The binder covers a patch on the target, a putative isochorismatase, where a short strand runs beside several loops and helical turns, mixing exposed backbone with hydrophobic and charged side chains. Every structure and outcome here comes from computation, and none rests on a binding measurement.

The target sequence is MAGIPPIEPYPLPSADDLPGGTAQWTADPDRAVLLVHDMQRYFLRPFPAPLREELVGNAALLRERAVATGMPVAYTAQPGGMTDEQRGLLKDFWGPGMRVDPADREVVEPLTPGPDDRVFTKWRYSAFFRSGLLEWMRGLGRDQLVVCGVYAHVGVLMTAVDAFTHDIRPFLVADAVGDFSAAYHRLAVEYAAQRCAVVTTTGTVLAQLGAAPAGAAA

The starting design, an 89-residue minibinder, is MDEEIEKEFRKLADELRFLGRQLIEEKGDELDDEEFEEEAEFIAMQMFLKLQESAGPEAQTGREYREYNKRFEAIKEELLEEWREFKAR

Here is the predicted structure of the unmutated complex.
């Protein structure tokens, strides 16, 4: 399969690079869940190693902080080997997709889901589609979604829009998402900042999460 | 582990074994090694997806996800061994 073409190196945005946003929400460890979106070997393989390592490293920092503060962590992962019915229109834009082989479908090792993390099947662009993600967040009483992963202008952005649609406040972590190019990355960040999300950085989120009291943990 | 998800796993594991053995019986003379492995991998993934669906809105935990992936993979490997025995006859 032709797959996703190799991605040219590009710098991840710093806080100074971010567009001004409309929303002024602050990530709160008592309201938020972290979503590690489609960080599977198949989707990360096209990135050049330095960029890939930076993305994975930033996502790992977010996850470590979420766990340390008692903030729930969810993953999405596409299944390999989808039937035509399961894949639907995705095949028209993306071909057959990843194989069932763990070399394609496993989440990359630095981000291996922990024993208490949740793993939702990813079927389309929105992580909410045909998953229990919404019901899970409602059951926890949590209305903030901190998103990292790939690809910024496709599944990540559409998940942020869908979160917004359900009155869940998305935080798109601009230096912990990756895309096919700098231009697509900017498209995602600019749209999100003006229409549906707080666009932020790993460092900013870590600072916001670092104040969670240990005494509240059960 | 959740007792309800473990019960469902055992049912799906039996189904995987049944379908894999049926594939050998009905199409074994028509498949090569790569084709059989691809079909067995496909069936195992479908069983794993059914198990994920049975977890309900809370999805599988990371422990359950990894554990059941390993267990379905082990059954697929059992089927590959049975396949090799079939082809060697």
């Amino acid at each position: 399969m032709a797959g996703i073409p190799p991605i040219e190196p590009y710098p991840l945005p710093s806080a100074d690079d971010l567009p001004g946003g409309t929303a002024q929400w602050t990530a709160d460890p008592d309201r938020a869940v972290l979503l590690v979106h489609d960080m599977q070997r198949y989707f990360l393989r096209p990135f050049p190693a330095p960029l890939r390592e930076e993305l994975v490293g930033n996502a790992a920092l977010l996850r470590e902080r979420a766990v340390a503060t008692g903030m729930p962590v969810a993953y999405t992962a596409q299944p390999g080997g989808m039937t035509d019915e399961q894949r639907g229109l995705l095949k028209d834009f993306w071909g057959p997709g990843m194989r069932v082989d763990p070399a394609d479908r496993e989440v990359v090792e630095p981000l291996t889901p922990g024993p208490d993390d949740r793993v939702f099947t990813k079927w389309r662009y929105s992580a909410f589609f045909r998953s229990g993600l919404l019901e899970w967040m409602r059951g926890l009483g949590r209305d903030q979604l901190v998103v990292c992963g790939v690809y910024a202008h496709v599944g990540v952005l559409m998940t942020a829009v869908d979160a917004f649609t359900h009155d869940i406040r998305p935080f798109l972590v601009a230096d912990a998402v990756g895309d096919f190019s700098a231009a697509y990355h900017r498209l995602a960040v600019e749209y999100a900042a003006q229409r549906c999300a707080v666009v932020t950085t790993t460092g900013t989120v870590l600072a916001q999460l670092g104040a969670a009291p240990a005494g509240a943990a059960a | 582990m959740d007792e309800e998800i473990e019960k469902e796993f055992r049912k799906l594991a039996d189904e995987l074994r049944f379908l894999g053995r049926q594939l050998i019986e009905e199409k074994g003379d028509e498949l090569d090694d790569e084709e059989f492995e691809e079909e067995a991998e496909f069936i195992a993934m479908q069983m794993f997806l059914k198990l994920q669906e049975s977890a309900g809105p809370e999805a599988q935990t990371g422990r359950e996800y990894r554990e059941y992936n390993k267990r379905f993979e082990a059954i697929k490997e059992e089927l590959l061994e049975e396949w090799r025995e079939f082809k060697a006859r």

The binder meets this surface with its second and third helices and the loop between them. Swaps are always in the binder, and the partners named for them belong to the target. Each design is compared with the baseline, the best design so far.

We begin with methionine 45 to glutamate, glycine 56 to glutamate and asparagine 69 to aspartate. In the second helix the methionine rests against Pro79, Val100 and Arg105; the loop glycine has no steady partner; and the asparagine, in the third helix, hydrogen-bonds to Arg105. The design ranks better and becomes the baseline. The binder's Glu45 and Asp69 both form salt bridges with Arg105, while its Glu56 touches Ser131 and hydrogen-bonds to the Gly132 backbone. Two carboxylates around a positive side chain are a plausible source of the gain, though no swap is tested alone.

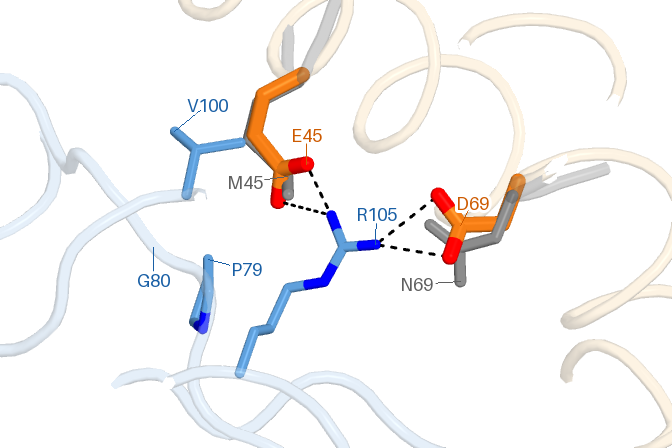
Methionine 45 to glutamate and asparagine 69 to aspartate near Val100 and Arg105, with old side chains gray, new ones orange and target residues blue. Here and below, any dashes link polar atoms that lie close in one sampled model; a bond that most other predictions lack is treated as absent in the text.

Next come glutamine 52 to proline and threonine 61 to alanine. The glutamine hydrogen-bonds to Thr121, and the loop threonine bonds to the Pro115 backbone and leans on Arg118. This ranks far worse, and no reliable binding arrangement emerges. Neither new side chain can donate a hydrogen bond, and proline may also distort the second helix.

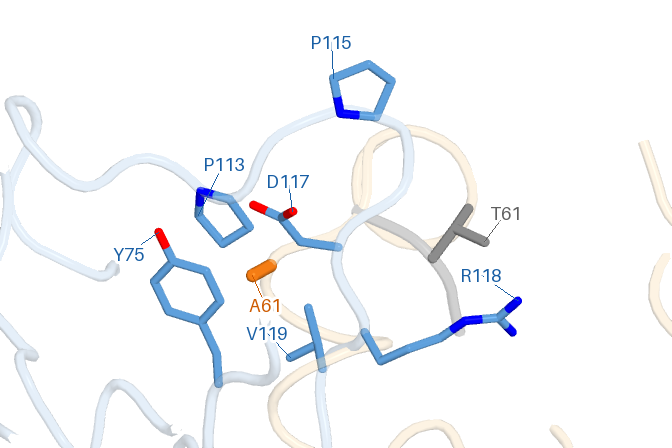
Threonine 61 to alanine near Pro115 and Arg118, with the variant laid onto the earlier pose.

In the third helix, arginine 63 to leucine is paired with glutamate 73 to glutamine. The arginine lies on Pro115, shares a backbone hydrogen bond with it and forms a salt bridge with Asp116; the glutamate has no regular contact. Predicted affinity rises, and both swaps are kept. The leucine retains only the packing on Pro115, and the glutamine grazes Val100. A hydrophobic side chain may suit the proline ring, but the contacts do not really explain the gain.

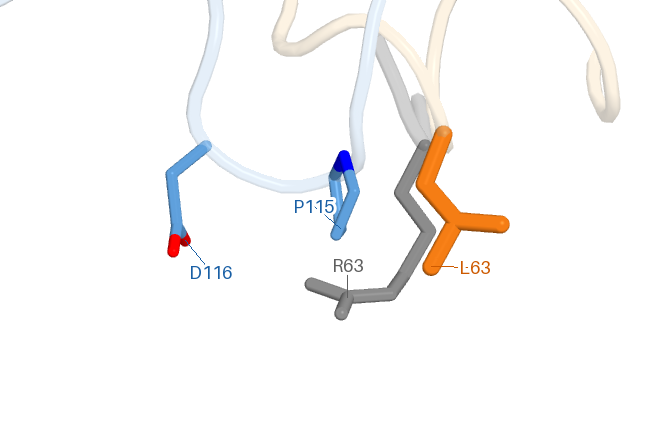
Arginine 63 to leucine beside Pro115 and Asp116.

Another design combines glutamine 46 to phenylalanine, glutamate 56 to glycine and alanine 59 to glycine. The glutamine hydrogen-bonds to Gln86, the glutamate meets Ser131 and Gly132, and the alanine sits on Phe120 with its backbone bonded to Arg118. Predicted affinity falls sharply, and the binder cannot be placed with confidence. Phenylalanine cannot replace the polar bond, and two glycines probably loosen the loop.

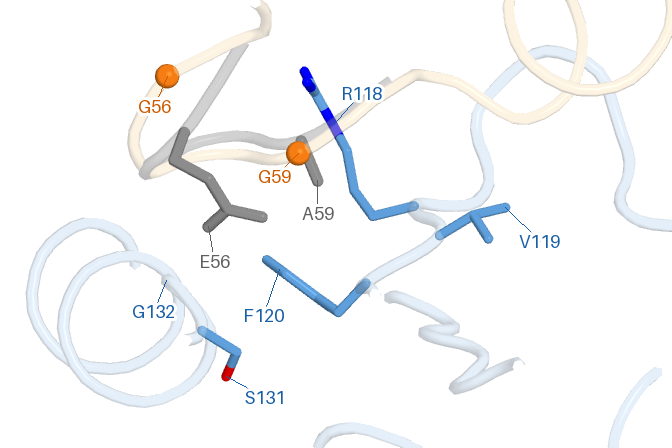
Alanine 59 to glycine and glutamate 56 to glycine, with Arg118, Phe120, Ser131 and Gly132.

Glutamine 60 to leucine is a single swap at a loop residue that pairs its backbone with that of Val119. It is predicted to boost binding and joins the baseline. The backbone bond persists, and the binder's neighboring Thr61 firms up its hydrogen bond to Pro115 and regains contact with Arg118. The leucine adds no contact itself, so it may work by settling the loop.

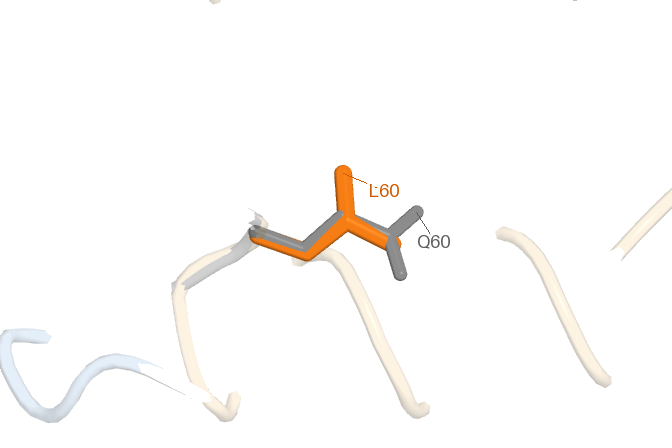
Glutamine 60 to leucine, with no target residue close enough to draw.

Nearby in the loop are glutamate 56 to leucine and proline 57 to histidine. The glutamate engages Ser131 and the Gly132 backbone, and the proline nestles against Gly132 and Glu135. The pair ranks worse. The leucine only brushes Gly132 and the histidine keeps just Glu135, although the binder's Glu58 gains a salt bridge with Arg118. Losing a hydrogen bond and proline's rigidity likely outweighs that addition.

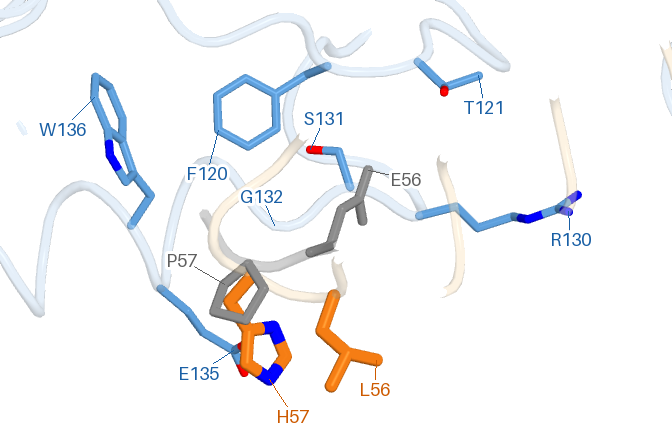
Proline 57 to histidine and glutamate 56 to leucine near Ser131, Gly132 and Glu135.

Leucine 49 to arginine comes with proline 57 to leucine and alanine 59 to glycine. From the second helix, the original leucine packs against Pro79 and Trp123; the proline covers Gly132 and Glu135, and the alanine Phe120. The result ranks far worse, with no dependable pose. A charge on a hydrophobic patch and a more flexible loop could each be responsible.

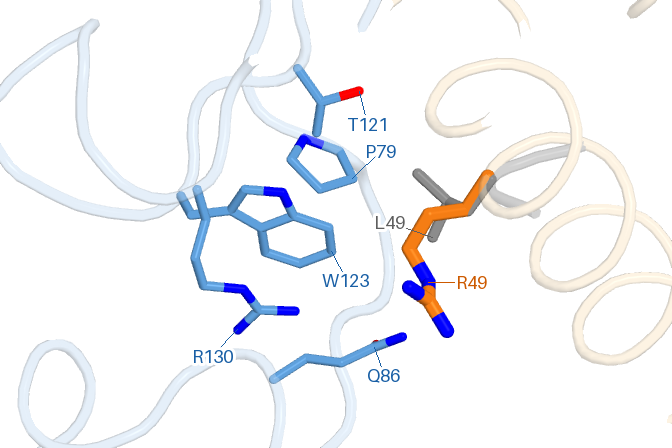
Leucine 49 to arginine near Pro79 and Trp123, with the variant laid onto the earlier pose.

Then come glutamate 58 to lysine, tyrosine 65 to tryptophan and arginine 66 to lysine. The loop glutamate skims Arg118, Phe120 and Trp136. In the third helix, the tyrosine lies on Val119 and hydrogen-bonds to Arg105, while the arginine touches Thr112 and bonds to the Pro113 backbone. Predicted affinity is about unchanged, so the baseline stays. The tryptophan packs against Arg105 and Val119, the binder's Lys58 brings a like charge close to Arg118, and its Lys66 finds no steady partner. The larger ring may offset the other swaps, or those may simply matter little.

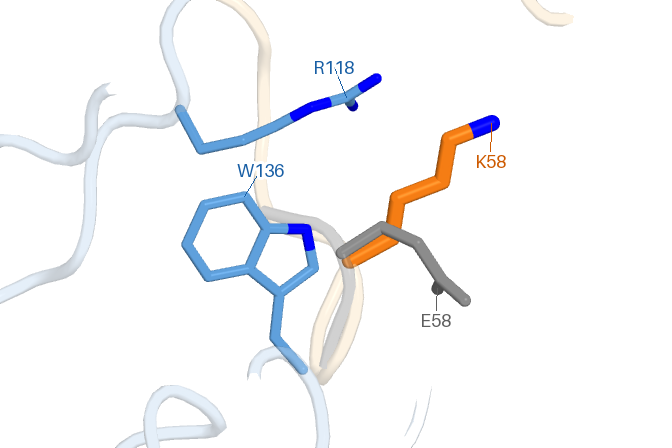
Glutamate 58 to lysine beside Arg118 and Trp136.

Phenylalanine 42 to tyrosine alters a second-helix residue resting on Thr83, and proline 57 to leucine alters the one against Gly132 and Glu135. Together they are predicted to diminish binding greatly. The tyrosine only grazes Gly81, Thr83 and Val100, and the leucine has no lasting contact. The binder's Glu45 picks up a bond to the Gly80 backbone, but looser packing at two separate sites seems to count for more.

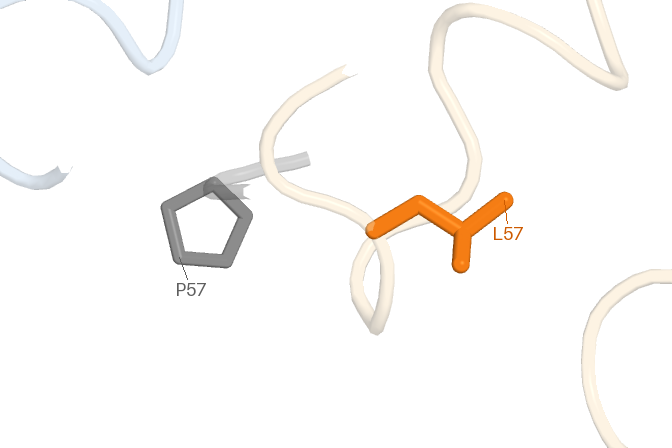
Proline 57 to leucine, with the old binder laid onto the new pose and no target residue near enough to draw.

The next design carries glutamine 46 to threonine, leucine 49 to threonine and proline 57 to methionine, at residues that meet Gln86, the Pro79 and Trp123 pair, and Gly132 with Glu135, respectively. It ranks far worse. The binder's Thr46 loses Gln86, its Thr49 keeps only Trp123 and its Met57 only Glu135. New contacts from its Glu45 to Gly80 and Glu53 to Trp123 do not compensate. Threonine is probably too short at both positions, and it favors helices less.

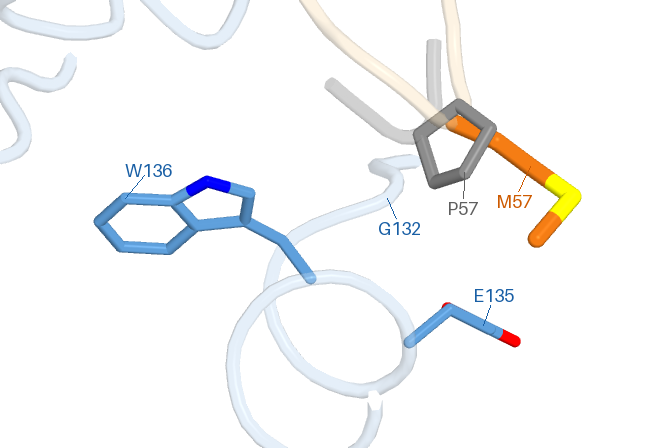
Proline 57 to methionine near Gly132, Glu135 and Trp136.

Leucine 49 to glutamine, alanine 59 to isoleucine and leucine 63 to methionine change three nonpolar contacts: with Pro79 and Trp123, with Phe120, and with Pro115. Predicted affinity falls steeply, and the complex has no trustworthy arrangement. Glutamine may be too polar for its patch, and isoleucine too bulky where the loop runs close to the target's strand.

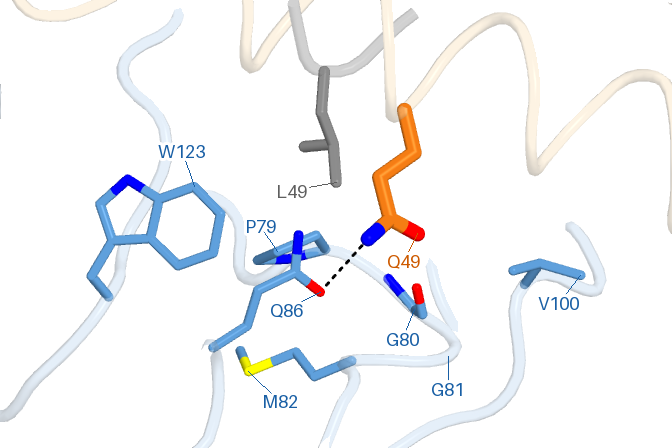
Leucine 49 to glutamine near Pro79 and Trp123.

Tyrosine 65 to alanine, made alone, replaces the side chain that lies on Val119 and hydrogen-bonds to Arg105. The design ranks far worse. The alanine reaches neither partner, and here the loss belongs to one swap. Since tryptophan was tolerated in an earlier combination, the aromatic bulk probably matters more than the hydroxyl.

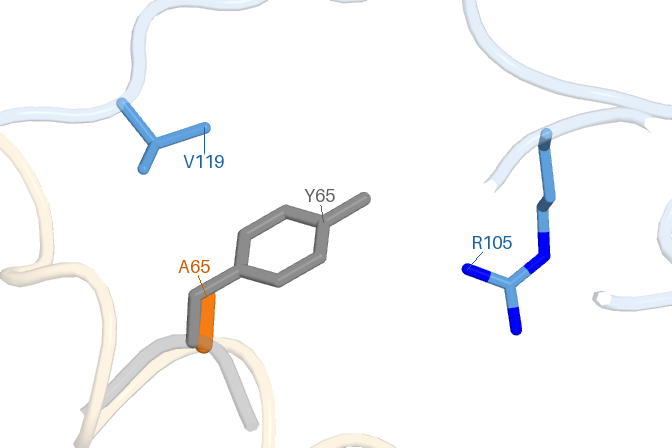
Tyrosine 65 to alanine beside Arg105 and Val119.

Glutamine 46 to histidine and leucine 60 to phenylalanine involve the hydrogen bond to Gln86 and the backbone pairing with Val119. They are predicted to diminish binding substantially. The histidine hardly reaches Gln86. The Val119 pairing survives, and the binder's Gln52 gains a bond to that residue's backbone, but its Thr61 loses the one to Pro115. Either the missing glutamine bond or a loop disturbed by the ring could be the cause.

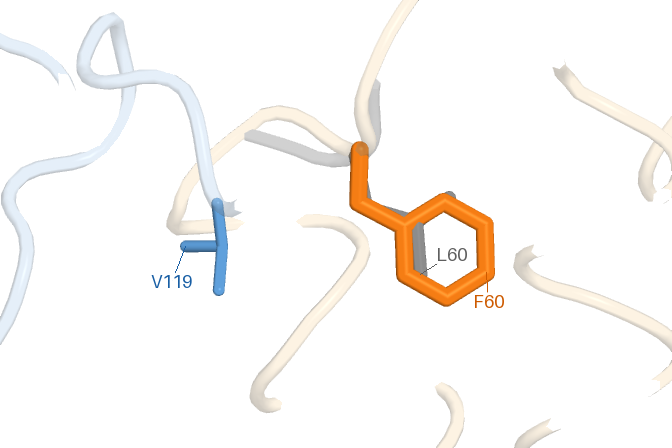
Leucine 60 to phenylalanine beside Val119.

Now take phenylalanine 48 to aspartate, arginine 66 to tryptophan and aspartate 69 to phenylalanine. The original phenylalanine, in the second helix, lies against Arg105; the aspartate forms a salt bridge with it; and the arginine holds Thr112 and Pro113. This ranks far worse. The binder's Asp48 now makes the salt bridge, its Phe69 packs on Val100, Pro102 and Arg105, and its Trp66 shifts to Glu106, while its Thr61 lets go of the Pro115 backbone. Ring and charge may not be interchangeable around Arg105, though the tryptophan clouds that reading.

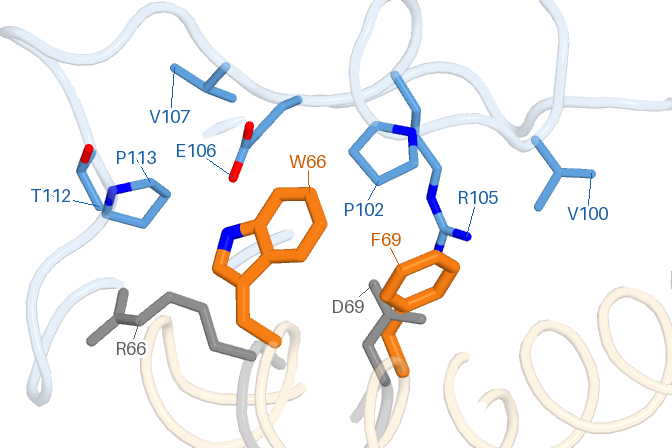
Aspartate 69 to phenylalanine and arginine 66 to tryptophan near Pro102, Arg105, Glu106 and Pro113.

Glutamate 4 to arginine lies in the first helix, without steady target contact, and accompanies glutamate 41 to glutamine, where the second helix touches Val100. Predicted affinity rises, making this the baseline. The arginine stays clear of the target, while the glutamine contacts both Val100 and Pro102. The binder's Phe42 also gains Val100 as its Glu45 gives it up. A neutral amide may sit more comfortably on this nonpolar spot, although the distant arginine could contribute.

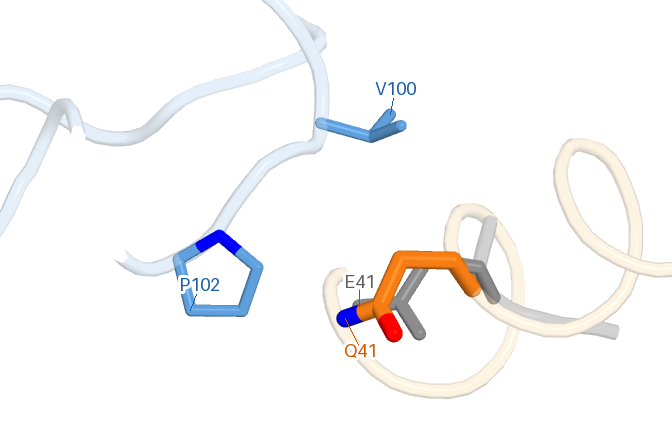
Glutamate 41 to glutamine beside Val100 and Pro102.

Glutamine 41 to methionine, glutamate 45 to phenylalanine and threonine 61 to isoleucine follow. The old residues supply, in turn, packing on Val100 and Pro102, a salt bridge with Arg105, and contacts with the Pro115 backbone and Arg118. The design ranks far worse. The methionine keeps only Val100, the phenylalanine spreads over Pro79, Gly80, Val100 and Arg105, and the isoleucine touches Asp116 and Arg118. The binder's Phe48 and Tyr65 lose their links to Arg105, and its Phe42 loses Val100. Added hydrophobic surface apparently cannot replace these specific polar bonds.

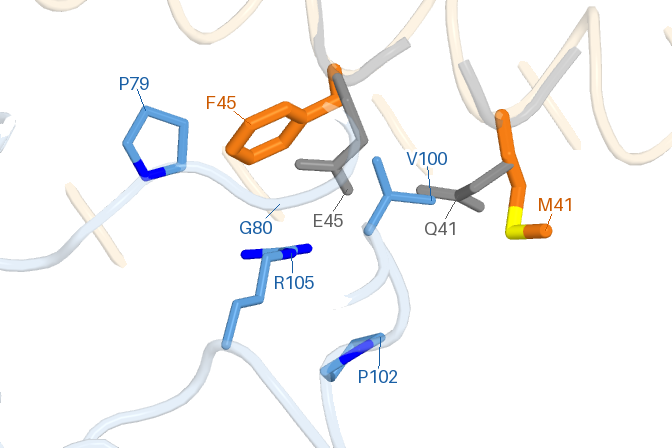
Glutamate 45 to phenylalanine and glutamine 41 to methionine near Pro79, Val100, Pro102 and Arg105.

Leucine 49 to phenylalanine is paired with arginine 66 to histidine. The leucine fits against Pro79, Thr121 and Trp123, and the arginine reaches Thr112 and the Pro113 backbone. Predicted affinity falls. The phenylalanine keeps only Pro79, and the histidine has no stable partner. Lysine at binder position 66 also lost those contacts in a design that held level, so a poorly fitting phenylalanine is the likelier cause.

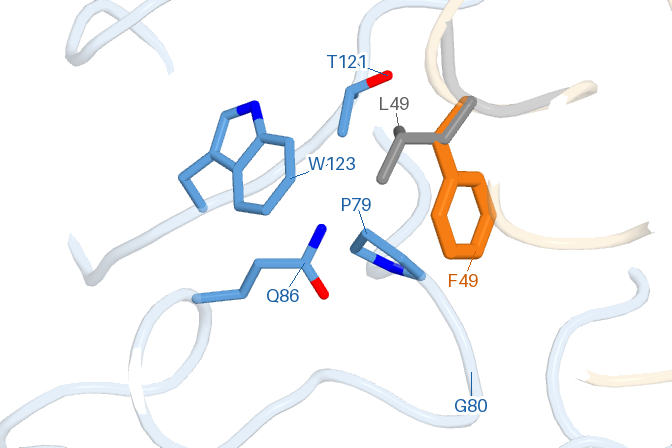
Leucine 49 to phenylalanine near Pro79, Thr121 and Trp123.

The best design overall carries the binder's Arg4, Gln41, Glu45, Glu56, Leu60, Leu63, Asp69 and Gln73. It ranks far better than the start, and its interface is predicted with confidence.

Its sequence is MDERIEKEFRKLADELRFLGRQLIEEKGDELDDEEFEEEAQFIAEQMFLKLQESAEPEALTGLEYREYDKRFQAIKEELLEEWREFKAR

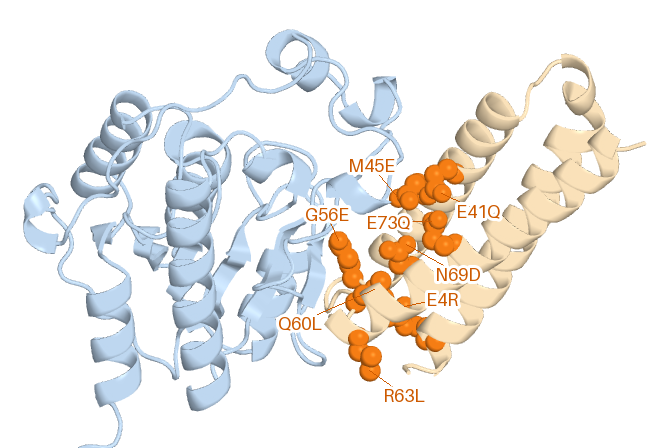
The final complex, with the target pale blue, the binder pale orange and side chains that differ from the start as orange spheres.

For this target, the predictions favor surrounding Arg105 with carboxylates at binder positions 45 and 69 and aromatic rings at 48 and 65. Along the second helix they favor a neutral Gln41 and Phe42 by the target's Val100, a leucine at 49 for its Pro79 and Trp123, and glutamines at 46 and 52 for its Gln86 and Thr121. The binder's loop fares best with Glu56, a rigid Pro57, a small Ala59, Leu60 and the hydroxyl of Thr61, which together present it to the target's strand and neighboring backbone. Just beyond, the binder's Leu63 suits the target's Pro115.

The predictions argue against removing the ring at binder position 65, putting polar or bulkier residues at 49, replacing Gln46, Pro57 or Ala59, and trading salt bridges to the target's Arg105 for hydrophobic bulk. Only the swaps at binder positions 60 and 65 are tested singly, so the other preferences are inferred from combinations.